Designing a nanobody against a DUF370 domain-containing protein from Eubacteriales

Target sequence: MILHIGAREMVFLKDIVAIIRYEGLSQSKDGKSYLGELKAQNHLVDISGGRPSSLVVLKDGRCYLSAISAPTLLHRYEEGGLLDGDEQL

Starting nanobody, numbered sequentially along the chain: QVQLVESGGGLVQAGGSLRLSCAASGITFSIDEMAWYRQDPGKQRALVARIYTDGAANYDDSVKGRFTISRDNAKNTVHLQMNSLKPEDTAVYYCNAFIARTLEDYWGQGTQVTVSS

Predicted structure:
Amino acid sequence: MILHIGAREMVFLKDIVAIIRYEGLSQSKDGKSYLGELKAQNHLVDISGGRPSSLVVLKDGRCYLSAISAPTLLHRYEEGGLLDGDEQL
Amino acid sequence: QVQLVESGGGLVQAGGSLRLSCAASGITFSIDEMAWYRQDPGKQRALVARIYTDGAANYDDSVKGRFTISRDNAKNTVHLQMNSLKPEDTAVYYCNAFIARTLEDYWGQGTQVTVSS
């Protein structure tokens, strides 16, 4: 099962640790520190085109900034992944 | 089979507007991303704008505030409203559809946009 996270990127559902609203992170002291640490470690991949809406956190510590909203991605995650309900791969 | 058909290109004076349209047919799965690319002579295709099923959109910096991408999910159509056109916007514009389920990319034949001064 895969989740499309934008910019032609897919991740396996099993590898996802968290899906977080970017606005919440970017506005808190702890969230800013966390984002800064990810950048310093080269663990932050921006696929949002500079307009992040969500952060997708993976098991291996890598994170994607996505233009797709966290509510949308969470809904897809809770539905079991790839969107048309027909994913059986 | 899958077809993407662009329309709306043409010749327009600087400062004018065009609306590009693209209809996708023959697609059996949801289209996760629809986009417009441009190609300048002797260069590779470059992303102009991209839109997801939830309406989130990304734009190249050179077109922000002038171009607006939109889509109709039910009709599998995408539009590019191009305002305040400049001669440097002259290019062939290509419609693109990406289907995440199959990892497939589909392209239109392109539509010429020419902006005269």

All structures and binding changes here are computed predictions, not measurements.

Problem: Up, down, or flat: predicted binding with tryptophan in place of the binder's Phe98?

Solution: Up. In CDR3, Phe98 rests against target Arg8 and Met10. Tryptophan keeps both and also reaches His4, so its broader ring probably covers this patch better. The mutant becomes the reference, the best design so far and the base for further edits.

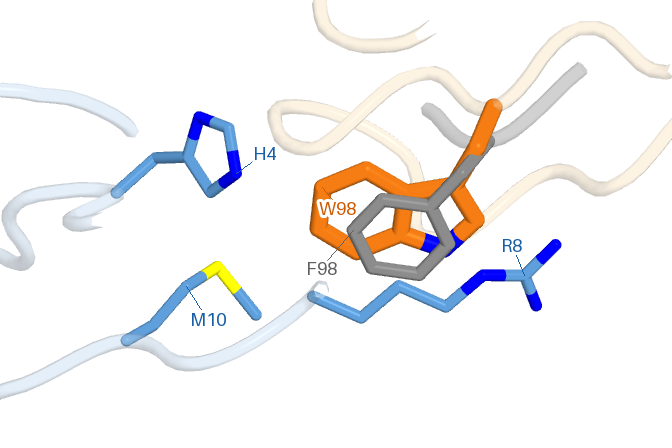
Tryptophan (orange, new) in place of Phe98 (gray, old), with target His4, Arg8 and Met10 (blue). Only one of the repeated predictions is pictured each time, with dashes for its possible hydrogen bonds; the description keeps to bonds found in a majority of the models.

Problem: Would glutamate in place of Asp32, with tyrosine in place of Asp105, likely compromise the binder's hold?

Solution: Yes, the predicted hold weakens greatly. Asp32 in CDR1 only grazes target His4, but Asp105 in CDR3 forms a salt bridge with target Arg8, which neutral tyrosine cannot replace. That may be the cost, though the edits are not separated and the mutant cannot be placed reliably. The reference stays.

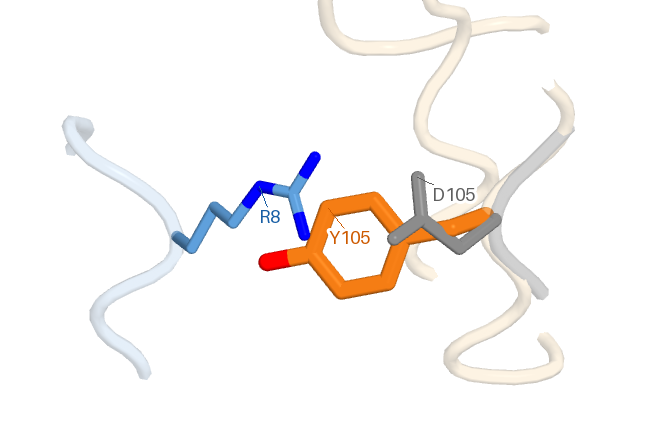
Tyrosine at 105 with target Arg8, overlaid on the earlier pose.

Problem: What happens to predicted affinity with lysine in place of Thr53 and serine in place of Asp54, both in CDR2?

Solution: It falls sharply, and the binding position becomes uncertain. Thr53 hydrogen-bonds to target Arg76, while Asp54 brushes Ile68, Ser69 and Thr72. Adding a positive charge and removing a negative one near an arginine is plausibly unfavorable. Neither edit is kept.

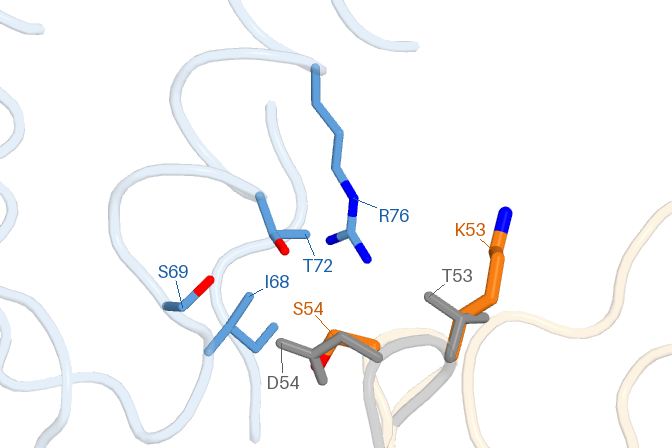
Lysine at 53 and serine at 54 with target Ile68, Ser69, Thr72 and Arg76, overlaid on the earlier pose.

Problem: Does aspartate in place of Thr53 compromise predicted recognition of the target?

Solution: Yes. Aspartate might seem a natural partner for target Arg76, yet it loses threonine's hydrogen bond, finds no lasting contact, and the binder docks differently. Threonine's shape and hydroxyl may matter more than charge, and it stays.

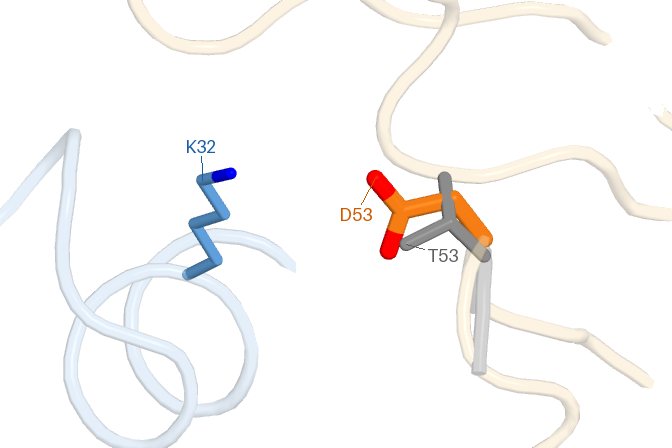
Aspartate at 53 with target Lys32, the old binder overlaid on the new pose.

Problem: Up, down, or flat: predicted binding with valine in place of Ala100?

Solution: Flat. Ala100 in CDR3 lies against target His4. With valine the binder sits differently, and this residue meets target Ser26 and Lys32 and makes a backbone hydrogen bond to Tyr22. The similar result thus says little about valine's fit at the original site. The reference keeps alanine.

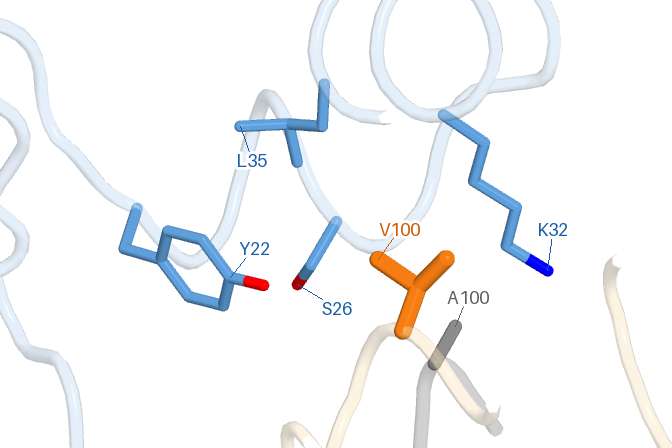
Valine at 100 with target Tyr22, Ser26 and Lys32, the old binder overlaid on the new pose.

Problem: Would isoleucine in place of Arg50, with glutamine in place of Thr102, likely compromise the hold?

Solution: Yes, severely in the model, which finds no convincing arrangement. Arg50 in CDR2 leans on target Ala7 despite the nearby positive charge of Arg8, while Thr102 in CDR3 has no lasting contact. Losing arginine's reach may outweigh any relief from repulsion, but either edit could be responsible. Both are dropped.

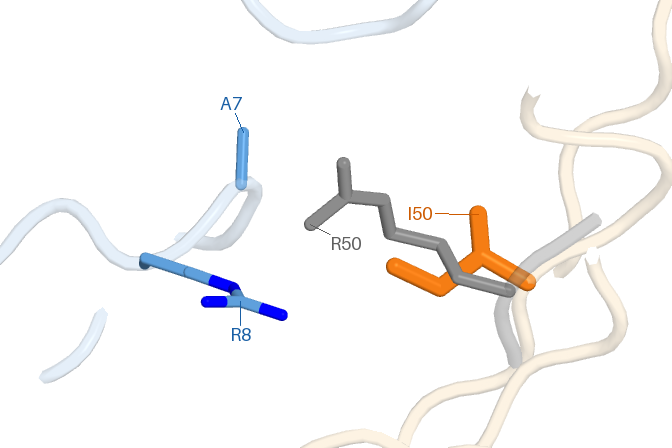
Isoleucine at 50 with target Ala7 and Arg8.

Problem: What happens to predicted affinity with valine in place of Thr102?

Solution: It falls. Neither residue touches the target consistently, but binder Ala100 loses its contact with target His4. Trading a hydroxyl for a methyl may shift the CDR3 loop. Threonine stays.

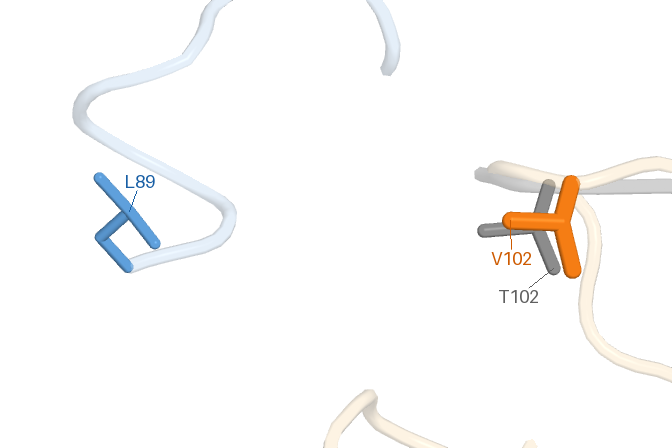
Valine at 102 with target Leu89.

Problem: Does tryptophan in place of Tyr52 compromise predicted recognition?

Solution: Yes. Tyr52 in CDR2 nestles against target His4, Gly6 and Ile68 and hydrogen-bonds to the backbone of Ala7. With tryptophan the binder docks differently, bringing the ring to target Lys32, Ser33 and Gly36. The original site probably suits a smaller ring tipped with a hydroxyl, and the reference keeps it.

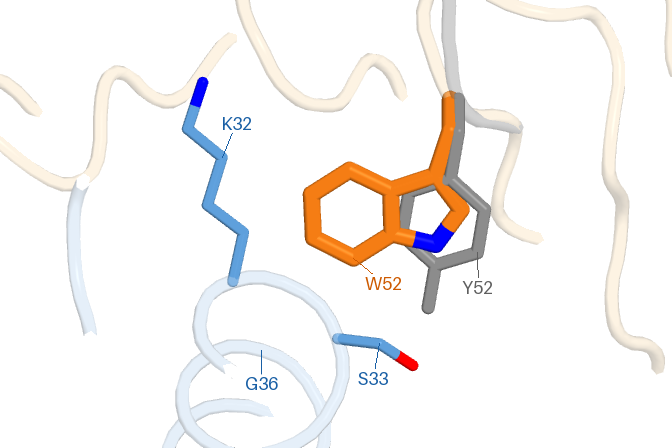
Tryptophan at 52 with target Lys32, Ser33 and Gly36, the old binder overlaid on the new pose.

Problem: Up, down, or flat: predicted binding with arginine in place of Leu103 and glutamate in place of Asp105?

Solution: Up. Position 103 in CDR3 trades contact with target Met10 for a salt bridge to Asp84. The longer Glu105 keeps the bridge to target Arg8 and also lies along that side chain, while binder Arg50 is no longer close to Arg8's charge. Better charge pairing may explain the gain, and the two edits enter the reference together.

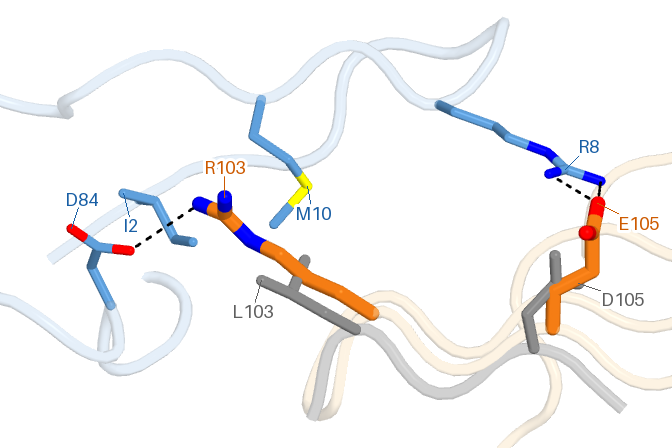
Arginine at 103 and glutamate at 105 with target Arg8, Met10 and Asp84.

Problem: Would serine in place of Glu33, with arginine in place of Glu105, likely compromise the hold?

Solution: Yes, the predicted loss is large, with no dependable pose. Glu33 in CDR1 hydrogen-bonds to target His4 and the backbone of Ala7 and Arg8, touching all three. Serine is probably too short to do this, and arginine at 105 would repel its former partner, Arg8. Either could be costly, and both glutamates stay.

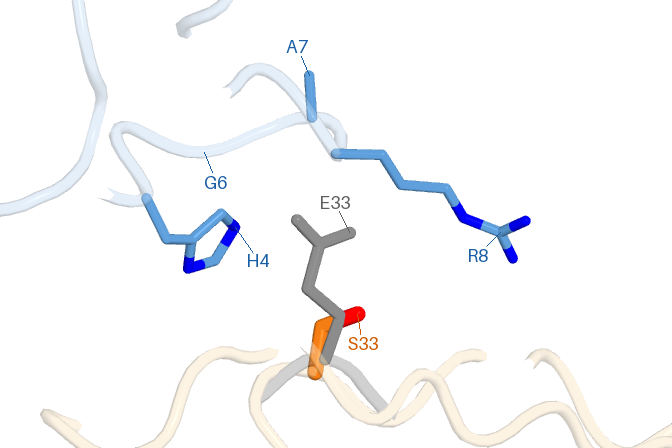
Serine at 33 with target His4, Gly6, Ala7 and Arg8, overlaid on the earlier pose.

Problem: What happens to predicted affinity with asparagine in place of Ala56 and aspartate in place of Tyr59?

Solution: It rises. Ala56 in CDR2 simply touches target Ala67, whereas asparagine hydrogen-bonds to that residue's backbone and to Ser53. Tyr59 has no regular partner, but aspartate forms a salt bridge with target Arg51. Binder Asp54 also gains a hydrogen bond to target Ser69, and Asn58 settles against Ser48. These gains apparently outweigh Trp98 losing touch with target Met10, and both edits join the reference.

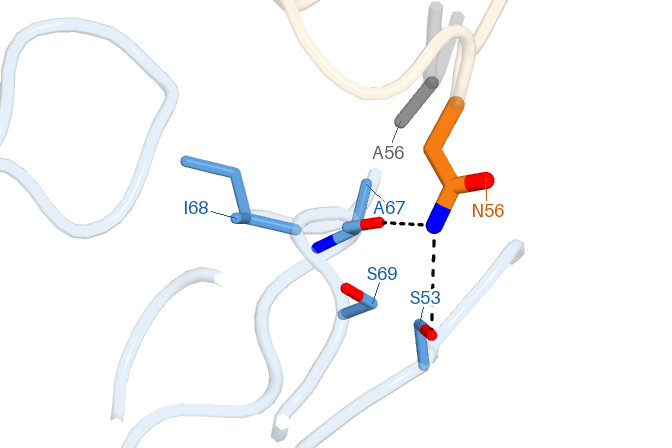
Asparagine at 56 with target Ser53, Ala67, Ile68 and Ser69.

Problem: Does serine in place of Asp32, with glutamate in place of Trp98, compromise predicted recognition?

Solution: Yes, greatly, and the mutant has no clear placement. Asp32 only skims target His4 and Arg76, while Trp98 covers His4 and Arg8. Glutamate could in principle pair with Arg8 but lacks the broad ring, a plausible cost that cannot be separated from the serine's effect. The reference stays.

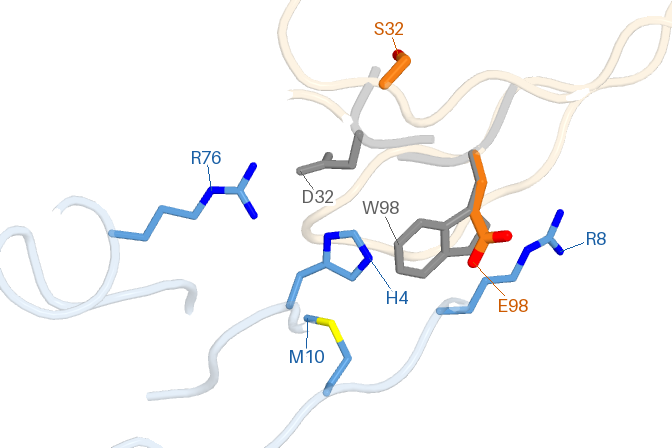
Glutamate at 98 and serine at 32 with target His4, Arg8, Met10 and Arg76, overlaid on the earlier pose.

Problem: Up, down, or flat: predicted binding with arginine in place of Ser30?

Solution: Up. Ser30 in CDR1 makes no lasting contact, whereas arginine lies against target Arg76 despite their like charges. Binder Asp32 now forms a salt bridge with Arg76 too. Arginines can stack their flat ends, and the nearby acid may offset the repulsion. This mutant becomes the reference.

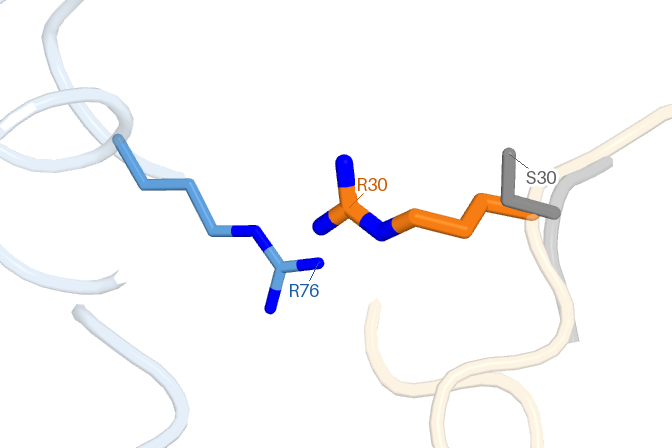
Arginine at 30 with target Arg76.

Problem: Would phenylalanine in place of Asn58 likely compromise the hold?

Solution: Yes, the predicted hold loosens. Asn58 in CDR2 touches the target loop at Ser48 and Gly49 and hydrogen-bonds to Ser48's backbone. Phenylalanine keeps only the Gly49 contact. Binder Lys64 is no longer near the like charge of target Arg51, but this apparently cannot repay the lost bond. Asparagine stays.

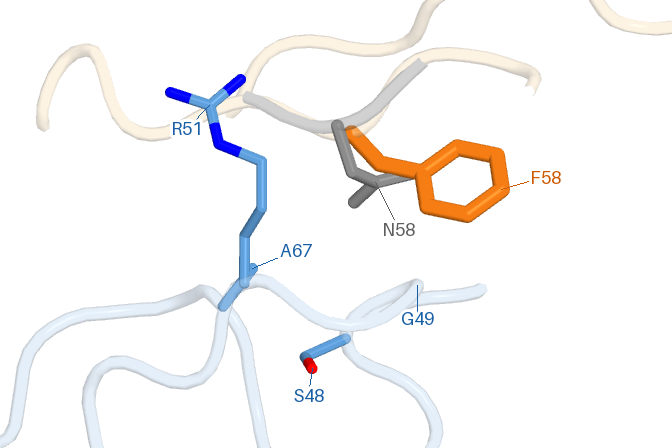
Phenylalanine at 58 with target Ser48, Gly49, Arg51 and Ala67.

Problem: What happens to predicted affinity with tyrosine in place of Asn56 and methionine in place of Asn58?

Solution: It falls steeply, leaving the pose unresolved. The edits remove the amides that bond to target Ser53 and the backbone of Ala67 and Ser48. Larger, greasier side chains probably suit this polar surface poorly, though this mutant cannot apportion the loss. Neither edit is kept.

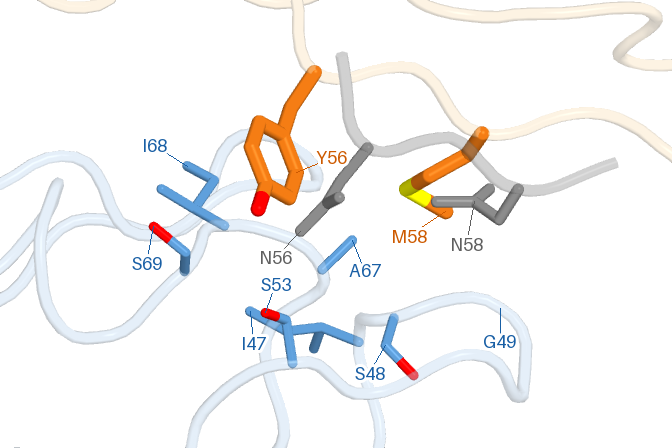
Tyrosine at 56 and methionine at 58 with target Ser48, Gly49, Ser53 and Ala67.

Problem: Does histidine in place of Arg50 compromise predicted recognition?

Solution: Yes, heavily, and no trustworthy pose emerges. Arg50's modest contact with target Ala7 does not explain so large a loss. As in the isoleucine mutant, a shorter side chain may fail to fill the space or support neighboring binder residues. The reference keeps arginine.

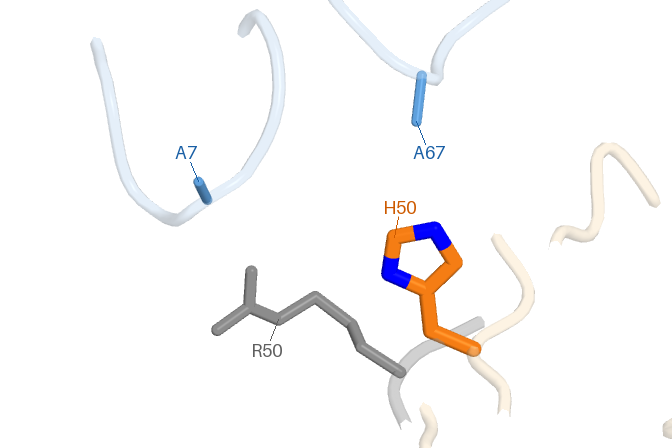
Histidine at 50 with target Ala7 and Ala67.

Problem: Up, down, or flat: predicted binding with tyrosine alone in place of Asn56?

Solution: Far down. The ring touches target Ser53, Ala67 and Ser69 but loses asparagine's hydrogen bonds. Binder Asn58 also loses its bond to target Ser48 and its contact with Gly49, although Asp54 gains a bond to Thr72. The bulk probably displaces this part of CDR2, and could by itself account for the earlier double mutant's decline. Asparagine stays.

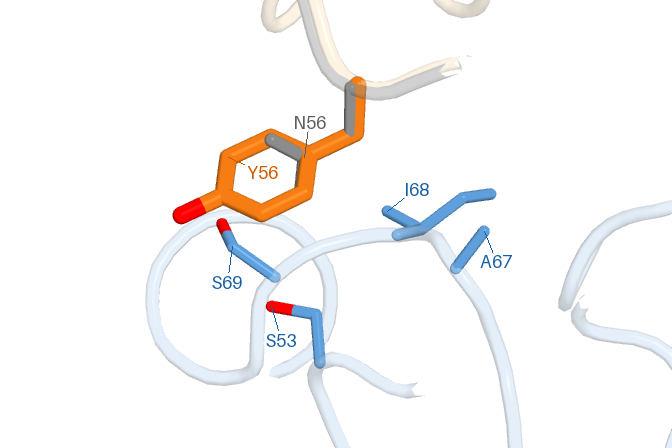
Tyrosine at 56 with target Ser53, Ala67, Ile68 and Ser69.

Problem: Would phenylalanine in place of Asp54, with threonine in place of Trp98, likely compromise the hold?

Solution: Yes, the modelled hold is far weaker and the placement uncertain. Phenylalanine cannot make Asp54's hydrogen bonds to the side chain and backbone of target Ser69, and threonine is probably too small to cover His4 and Arg8. Their separate effects are unknown, and the reference stays.

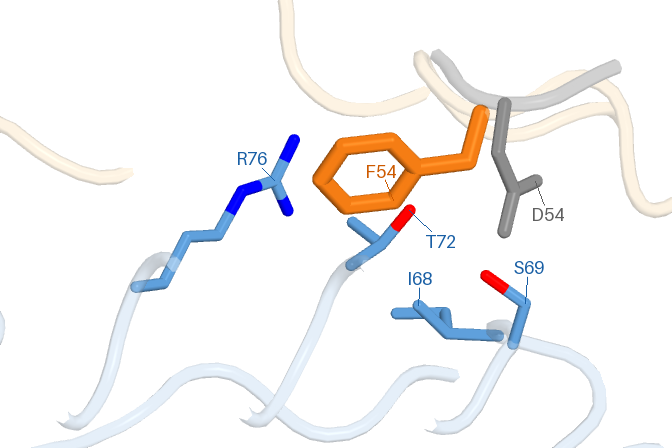
Phenylalanine at 54 with target Ile68, Ser69, Thr72 and Arg76, overlaid on the earlier pose.

The best design overall carries Arg30, Asn56, Asp59, Trp98, Arg103 and Glu105. It is predicted to bind far better than the start, with a confidently modelled interface.

Final sequence: QVQLVESGGGLVQAGGSLRLSCAASGITFRIDEMAWYRQDPGKQRALVARIYTDGNANDDDSVKGRFTISRDNAKNTVHLQMNSLKPEDTAVYYCNAWIARTREEYWGQGTQVTVSS

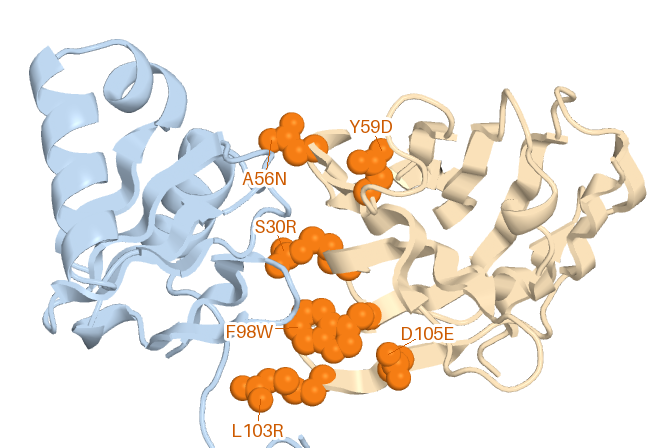
The final complex, with the target pale blue, the binder pale orange and the changed side chains as orange spheres.

The predictions favor a binder that surrounds the target's stretch from His4 to Met10 with aromatic rings and well-placed polar groups: tryptophan at 98, tyrosine at 52, glutamate at 33 and 105, and asparagine at 96, which hydrogen-bonds to target Arg8. Arginine at 50 and threonine at 102 are worth keeping despite making little or no direct contact. Arg103 is less certain, since it arrives with Glu105 and its salt bridge is absent from the final model.

Along CDR2, they favor compact polar side chains: Asp54 for target Ser69, Asn56 for Ser53 and Ala67, Asn58 for Ser48, and Asp59 for Arg51. Target Arg76 is best met by the binder's Thr53, Asp32 and Arg30 together. They disfavor aromatic rings at 56 and 58, a larger ring at 52, a charge at 53, and combinations of edits that strip away the acids facing target Arg8.